User: The target is a GIY-YIG domain-containing protein from Actinomycetes.

Target sequence: MPYMYMLRCADGTLYAGSTWGLDGRLVQHQSGSGAKYTARRLPVRLVYYEEFDSIAAAFAREHTVQGWLRRRKDALIAGGPGMRVREDGVHEPARWAAET

Starting minibinder sequence: SDELRERVRRFKEIFEELAKRGDEEEMREFGALFIKMMEKYLEEDDEDDEEERERIRSMLSDAKEALESGDEEAFRERMQELFRELLQ

Co-folded model of the target and the binder:
């Protein structure tokens, strides 16, 4: 299943990407072979993701998010339509968690 | 720029995977997205690269024409030429 996802980097910045497989892509990023941006800012942590019907849709979403100012990206993680990943590793719907 | 090359490389990887899977409609949709992104990139102008930019613009036009014609083989060829030019 394709995903758009967001990583928090060691310097506190956010990275947006898309992939067919989150687990494999995270391994690539953590090993320094995912992207130059994240390789220079290890360790990285998955903080948010959205599932799509196609990789093209996921990539289009990534492109849109990359153009946002940081505050808007933070708002997506805090209450968007996708899944948030807490610091303790728990995955939860961002909107559902915001209501509790 | 190195950032553009990294993004193009990722585009190329995904495009080629779609072709391998036989996902023709998604391959076309994804290629169309790339063309649109590149057109916008070229509008954010650096006049020092005018001849190179015009060459890329022409290649994008050729890819769009192939896409609109429905000739998948031609579209794949135009996209591969474009990837090659951008990654050199």
């Amino acid at each position: 299943m394709p995903y758009m996802y967001m990583l928090r980097c060691a310097d506190g910045t956010l990275y947006a990407g898309s992939t067919w497989g989150l687990d494999g892509r995270l391994v690539q990023h953590q090993s320094g072979s995912g992207a130059k941006y994240t390789a220079r800012r290890l360790p990285v942590r998955l903080v948010y993701y959205e599932e799509f019907d196609s990789i093209a849709a996921a990539f289009a979403r990534e492109h849109t998010v990359q153009g946002w100012l940081r505050r808007r990206k933070d708002a997506l993680i805090a209450g968007g339509p996708g899944m948030r990943v807490r610091e303790d590793g728990v995955h939860e719907p961002a909107r559902w968690a915001a209501e509790t | 720029s190195d950032e553009l090359r990294e993004r193009v490389r990722r585009f190329k990887e995904i495009f080629e995977e779609l072709a391998k899977r036989g996902d023709e409609e998604e391959m076309r949709e994804f290629g169309a997205l790339f063309i649109k992104m590149m057109e916008k990139y070229l509008e954010e102008d650096d006049e020092d690269d005018e001849e190179e930019r015009e060459r890329i613009r022409s290649m994008l036009s050729d890819a769009k024409e192939a896409l609109e014609s429905g000739d998948e083989e031609a579209f794949r060829e135009r996209m591969q030429e474009l990837f090659r030019e951008l990654l050199q």

Advisor: All structures and binding outcomes here are computed predictions, with no experimental measurement behind them.

User: After the binder mutations R10F and E29R, does binding to the target go down?

Advisor: Yes, it is predicted to go down. Binder R10 hydrogen-bonds to the backbone of target S18, despite lying near the like-charged target R25. F10 cannot make that bond and only grazes S18, while R29 rests against target A56 as E29 does. The lost bond may matter, but the two mutations are not separated. The starting design remains the baseline.

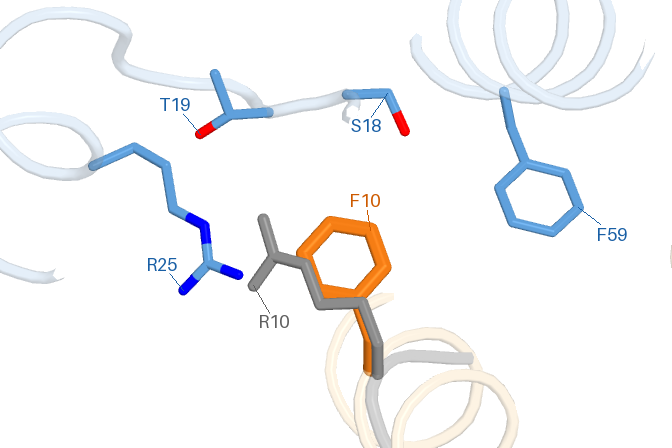
R10F near target S18, T19, R25 and F59, with the old side chain gray, the new one orange and target residues blue. Each close-up shows one of several predicted models, with close polar atoms joined by dashes; the description keeps to bonds found in a majority of the models.

User: Is the variant with R10D, F30L and E65A predicted to strengthen or weaken binding?

Advisor: It is predicted to weaken it, so the baseline stays. D10 trades the S18 bond for a salt bridge with target R25. L30 touches target A56 and F59 just as F30 does, and binder position 65 has no lasting target contact either way. These contacts do not single out a cause.

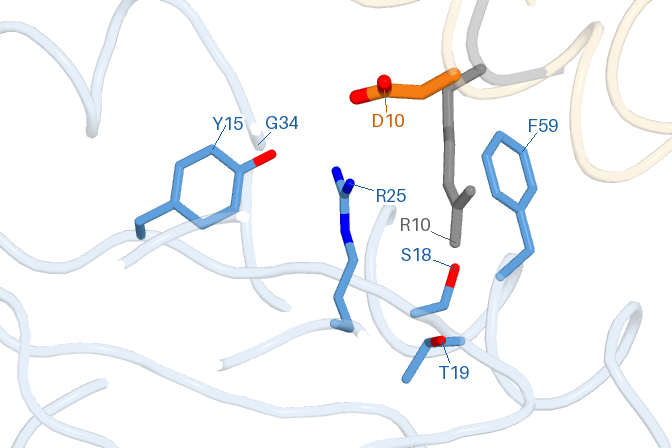
R10D with target S18, T19, R25 and F59.

User: Estimate whether E26H improves, impairs or maintains binding.

Advisor: It likely impairs binding severely, and is dropped. Binder E26, in helix 2, lies against target S54 and I55 and hydrogen-bonds to the backbone of I55 and A56, at the start of a target helix. A carboxylate suits the exposed backbone NH groups at such a site. With histidine, no reliable binding arrangement is predicted, suggesting that this capping interaction anchors the binder.

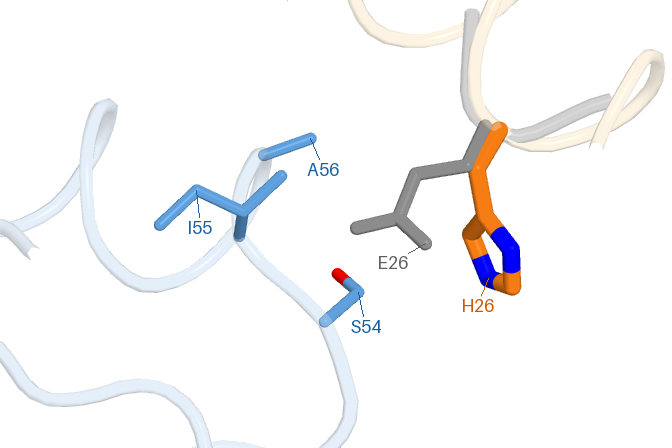
E26H beside target S54, I55 and A56.

User: With R10Q and L18M, does binding fall?

Advisor: Yes, predicted binding falls sharply, and neither is kept. The mutations replace the arginine that bonds to target S18 and the leucine that nestles against target W20 and I55. The modelled complex is too uncertain to show new contacts or which mutation does the damage.

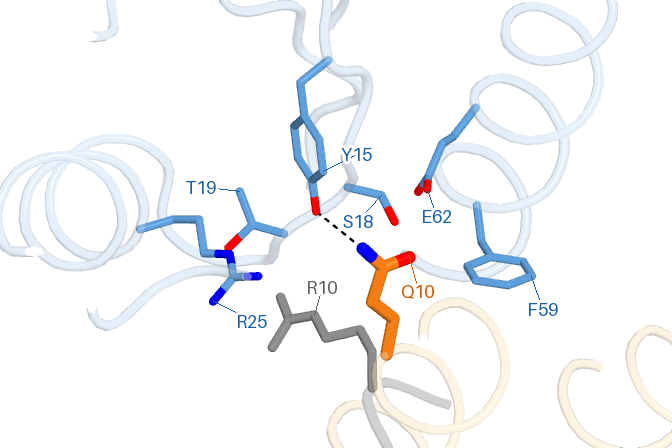
R10Q among target S18, T19, R25, F59 and E62.

User: Should R10W alone strengthen or weaken binding?

Advisor: The prediction is weaker binding, leaving the baseline unchanged. W10 keeps a hydrogen bond to the target's S18 backbone, removes the like-charge pairing and lies against target S18, T19, R25 and F59. That looks favorable, so the contacts do not explain the loss.

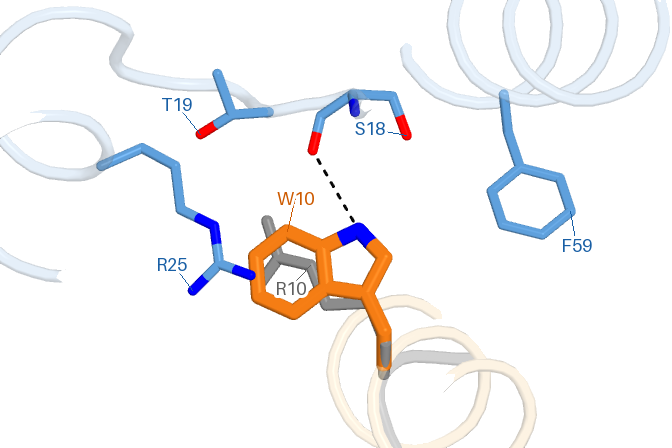
R10W with target S18, T19, R25 and F59.

User: What is your estimate for D2E with E6D: improved, impaired or maintained?

Advisor: Binding likely improves, and this becomes the baseline. Both sit early in binder helix 1. D2 has no stable target contact, whereas the longer E2 forms a salt bridge with target R40. E6 only skims target G34, A35 and K36, but the shorter D6 hydrogen-bonds to the backbone of K36 and Y37. Each acid seems to gain the right reach, though their shares of the gain are unknown.

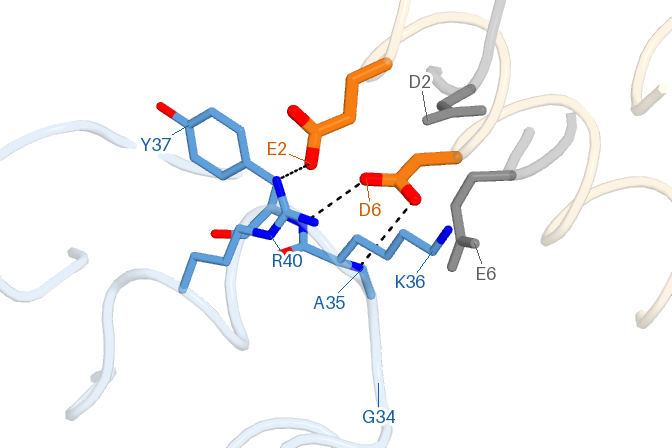
E6D and D2E near target A35, K36, Y37 and R40.

User: After R7Y and I14H, is binding lower?

Advisor: Yes, it is predicted to be far lower, so the baseline holds. Binder R7 hydrogen-bonds to target H63 and Q66, while Y7 merely brushes F59 and H63. H14 retains the contacts of I14 with target W20 and I55 and adds hydrogen bonds to S18, but puts a polar ring on a hydrophobic patch. Binder D6 and R10 also lose backbone bonds to target Y37 and S18, respectively. Either mutation could be responsible.

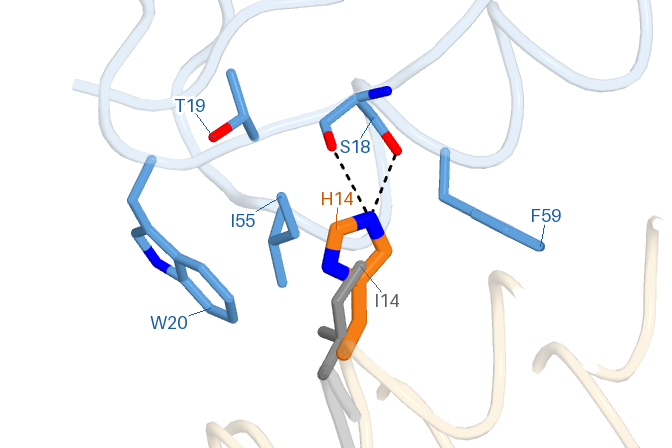
I14H with target S18, T19, W20, I55 and F59.

User: Is F30L on its own predicted to strengthen or weaken binding?

Advisor: It is predicted to strengthen it, and L30 joins the baseline. Both side chains meet target A56 and F59 from binder helix 2, so the contacts offer no clear explanation; leucine may simply fit more comfortably. This hints that F30L is not the problem in the second step, although the background differs.

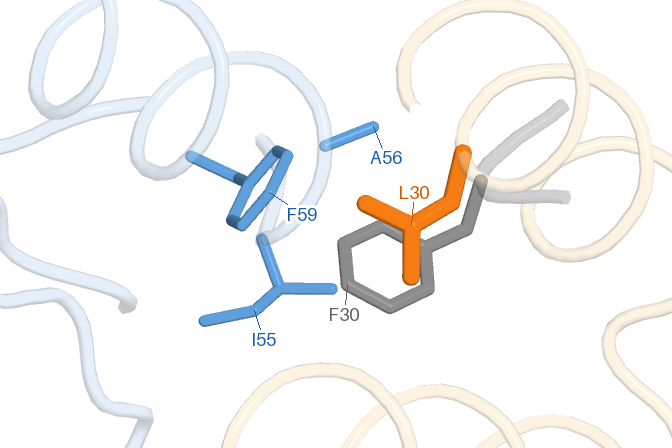
F30L next to target I55, A56 and F59.

User: Estimate the effect of F11W and R21Y on binding.

Advisor: They likely impair it greatly and are discarded. Binder F11 rests on target F59, and binder R21 on target W20. With the replacements, the binder has no dependable predicted placement. Tryptophan may crowd F59, or tyrosine may suit W20 poorly, but this step cannot distinguish them.

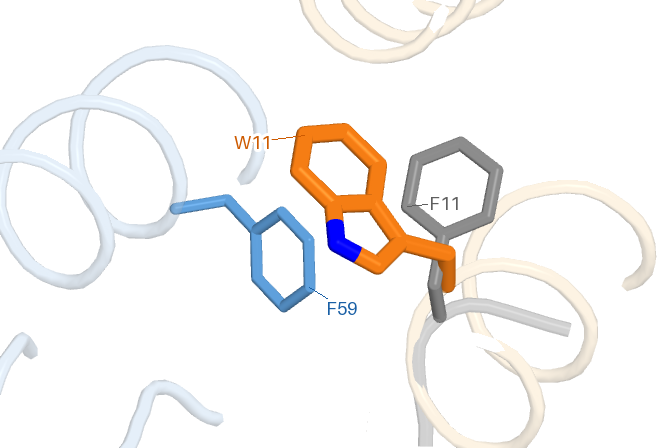
F11W beside target F59.

User: Does binding drop with E3I, D6M and E26F?

Advisor: Yes, a steep drop is predicted, and the baseline stands. Binder E3 has only a glancing contact with target Y37, but D6 and E26 both hydrogen-bond to the target backbone, which methionine and phenylalanine side chains cannot replicate. No trustworthy complex emerges. Given E26H, losing E26 might be enough by itself.

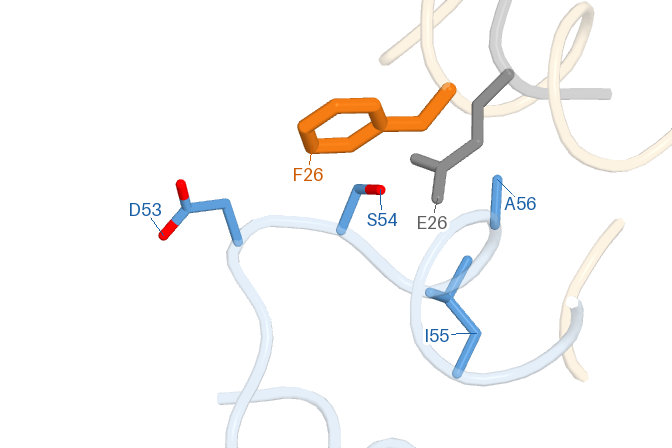
E26F near target D53, S54, I55 and A56.

User: Would E3L, R10D and I14F strengthen or weaken binding?

Advisor: They are predicted to strengthen it, and all three enter the baseline. L3 settles against target Y15 and Y37, where E3 hardly reaches Y37. D10 gives up the S18 bond but turns repulsion from target R25 into a salt bridge. F14 extends the contacts of I14 with target W20 and I55 to S18, T19 and F59, plausibly filling that patch better. Binder E2 also gains a salt bridge with target R41. No single mutation can take the credit, and R10D also appears in the weaker variant of the second step.

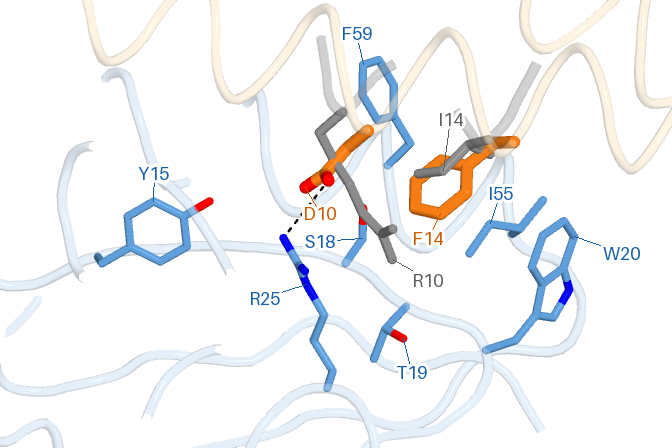
I14F and R10D with target S18, T19, W20, R25, I55 and F59.

User: Estimate whether F83V improves, impairs or maintains binding.

Advisor: It likely improves binding and is carried forward. Binder position 83, in helix 4, makes no persistent target contact with either side chain. Binder R7 shifts its packing from target E62 to Q66, but that hardly explains the gain. An indirect effect through the binder's fold is possible.

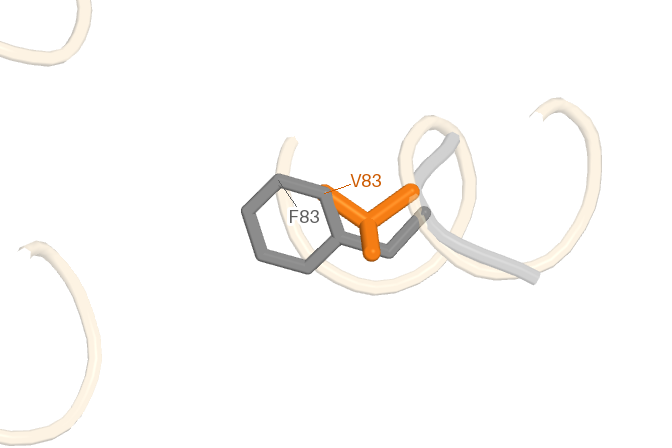
F83V, with no target residue close enough to draw.

User: After L33V and F34L, does binding go down?

Advisor: No, it is predicted to go up, giving a new baseline. In binder helix 2, L33 contacts target A56 and A60, whereas V33 contacts F59 and A60. F34 leans on target F59, but L34 scarcely reaches it, and binder M37 loses its contact there. Meanwhile binder R7 regains packing with target E62, and binder E26 with target I55. The smaller side chains may together let the helices seat better.

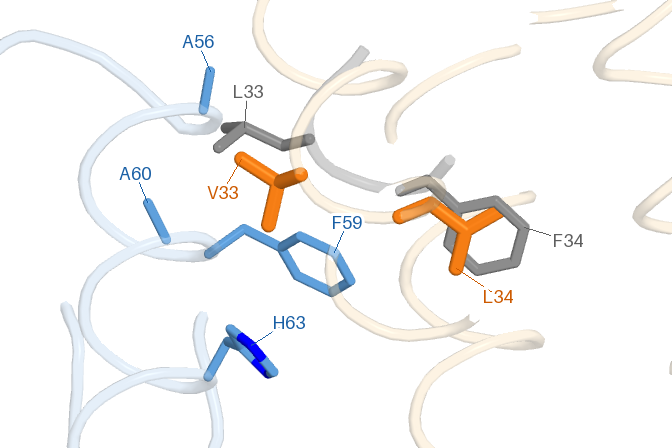
L33V and F34L near target A56, F59, A60 and H63.

User: Are the binder mutations L3V and K36I predicted to strengthen or weaken binding?

Advisor: Neither; predicted binding stays about the same, so the baseline is retained. The shorter V3 keeps target Y37 but loses Y15. Binder K36 has no regular target contact, and I36 only grazes target H63. Both effects may be small, or they may cancel.

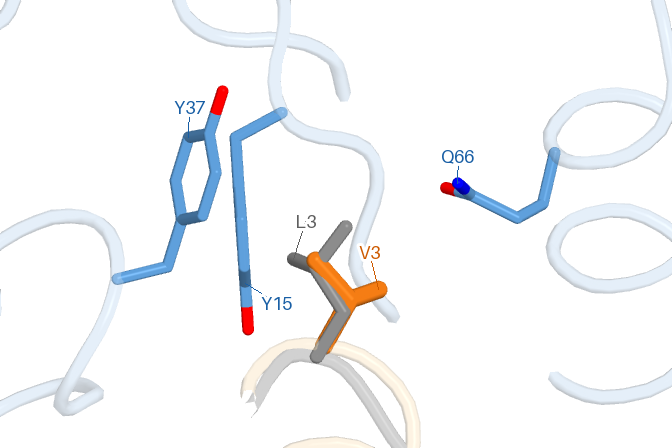
L3V with target Y15, Y37 and Q66.

User: What do you estimate for D6Y with F11I?

Advisor: They likely impair binding heavily and are not adopted. Y6 lies against target K36 and Y37 but lacks the hydrogen bonds D6 makes to their backbone. I11 still touches target F59, as F11 does. Binder L3 loses target Y15 and binder F14 loses target F59, while some contacts appear elsewhere. The missing backbone bonds are a plausible cause, though F11I may contribute.

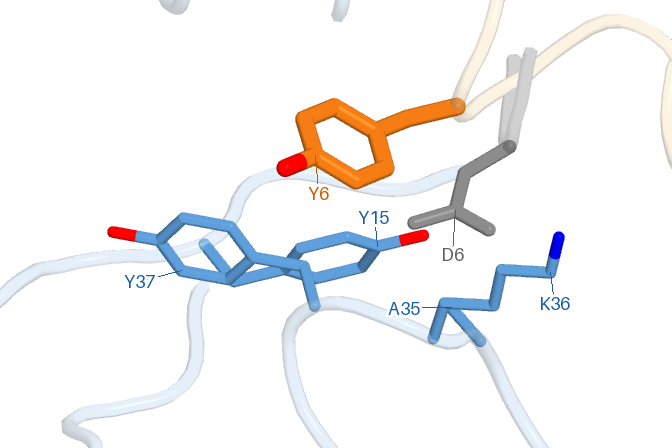
D6Y beside target Y15, A35, K36 and Y37.

User: With E2T, E26A and L30R, does binding decrease?

Advisor: Yes, predicted binding decreases drastically, and the baseline stays. T2 lacks the charge for salt bridges with target R40 and R41, A26 cannot cap the target helix at I55 and A56, and R30 brings a charge to a hydrophobic spot by target A56 and F59. No credible arrangement is modelled, so these explanations remain inferences.

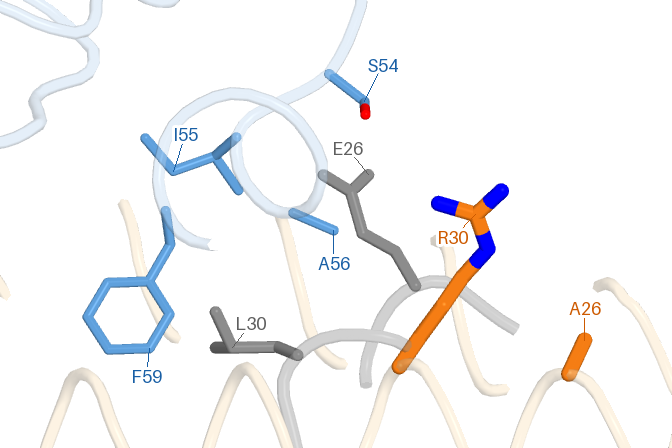
L30R and E26A near target S54, I55, A56 and F59.

User: Is F11A predicted to strengthen or weaken binding?

Advisor: It is predicted to weaken it, so F11 stays. A11 still contacts target F59, but a methyl group presumably covers much less of that ring than phenylalanine does.

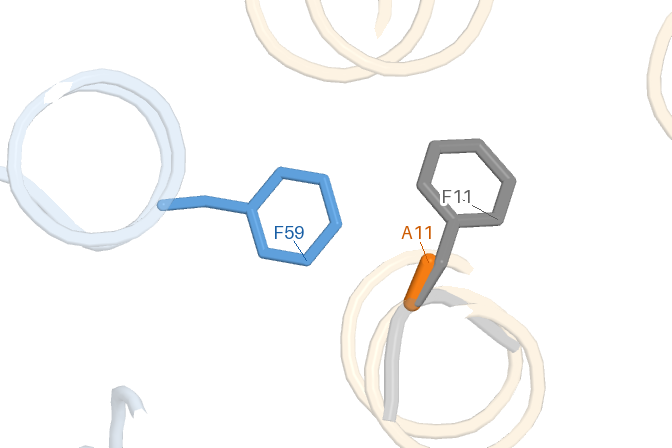
F11A next to target F59.

User: Which design is best overall, and what does this target want from a binder?

Advisor: The best is the baseline reached with L33V and F34L, which also carries D2E, E3L, E6D, R10D, I14F, F30L and F83V. Its modelled interface is confident, and its predicted binding is far better than the starting design's.

Final sequence: SELLRDRVRDFKEFFEELAKRGDEEEMRELGAVLIKMMEKYLEEDDEDDEEERERIRSMLSDAKEALESGDEEAFRERMQELVRELLQ

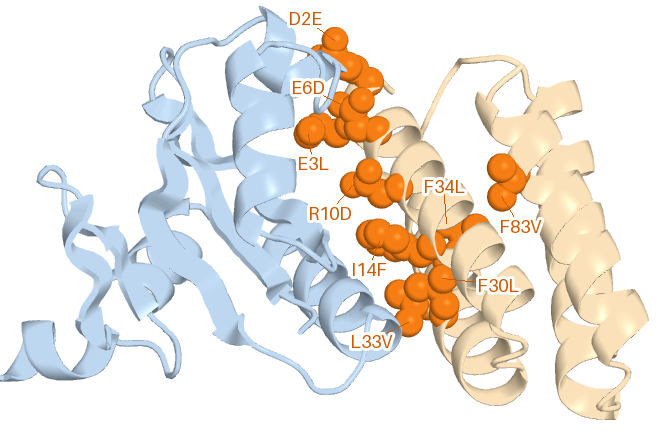
The final complex, with the target pale blue, the binder pale orange and side chains that differ from the start as orange spheres.

The predictions favor a hydrophobic center on target W20, I55, A56, F59 and A60. Binder helix 1 covers it with phenylalanines at 11 and 14 and leucine at 18, while helix 2 does well with the smaller L30 and V33, alongside L34. Binder L3 meets target Y15 and Y37, though valine seems tolerable there.

Around that center, they favor acids of suitable reach: binder E26 at the backbone of target I55 and A56, D6 at the backbone of target K36 and Y37, E2 by target R40 and R41, and, in this combination, D10 by target R25. Binder R7 supplies a positive partner for target E62 and a hydrogen bond to Q66.

The predictions argue most clearly against replacing binder E26, an aromatic residue at 10 and alanine at 11. Hydrophobic replacements for D6, tyrosine at 7 and polar or charged groups at 14 or 30 also look unfavorable, although that evidence comes only from combined mutations.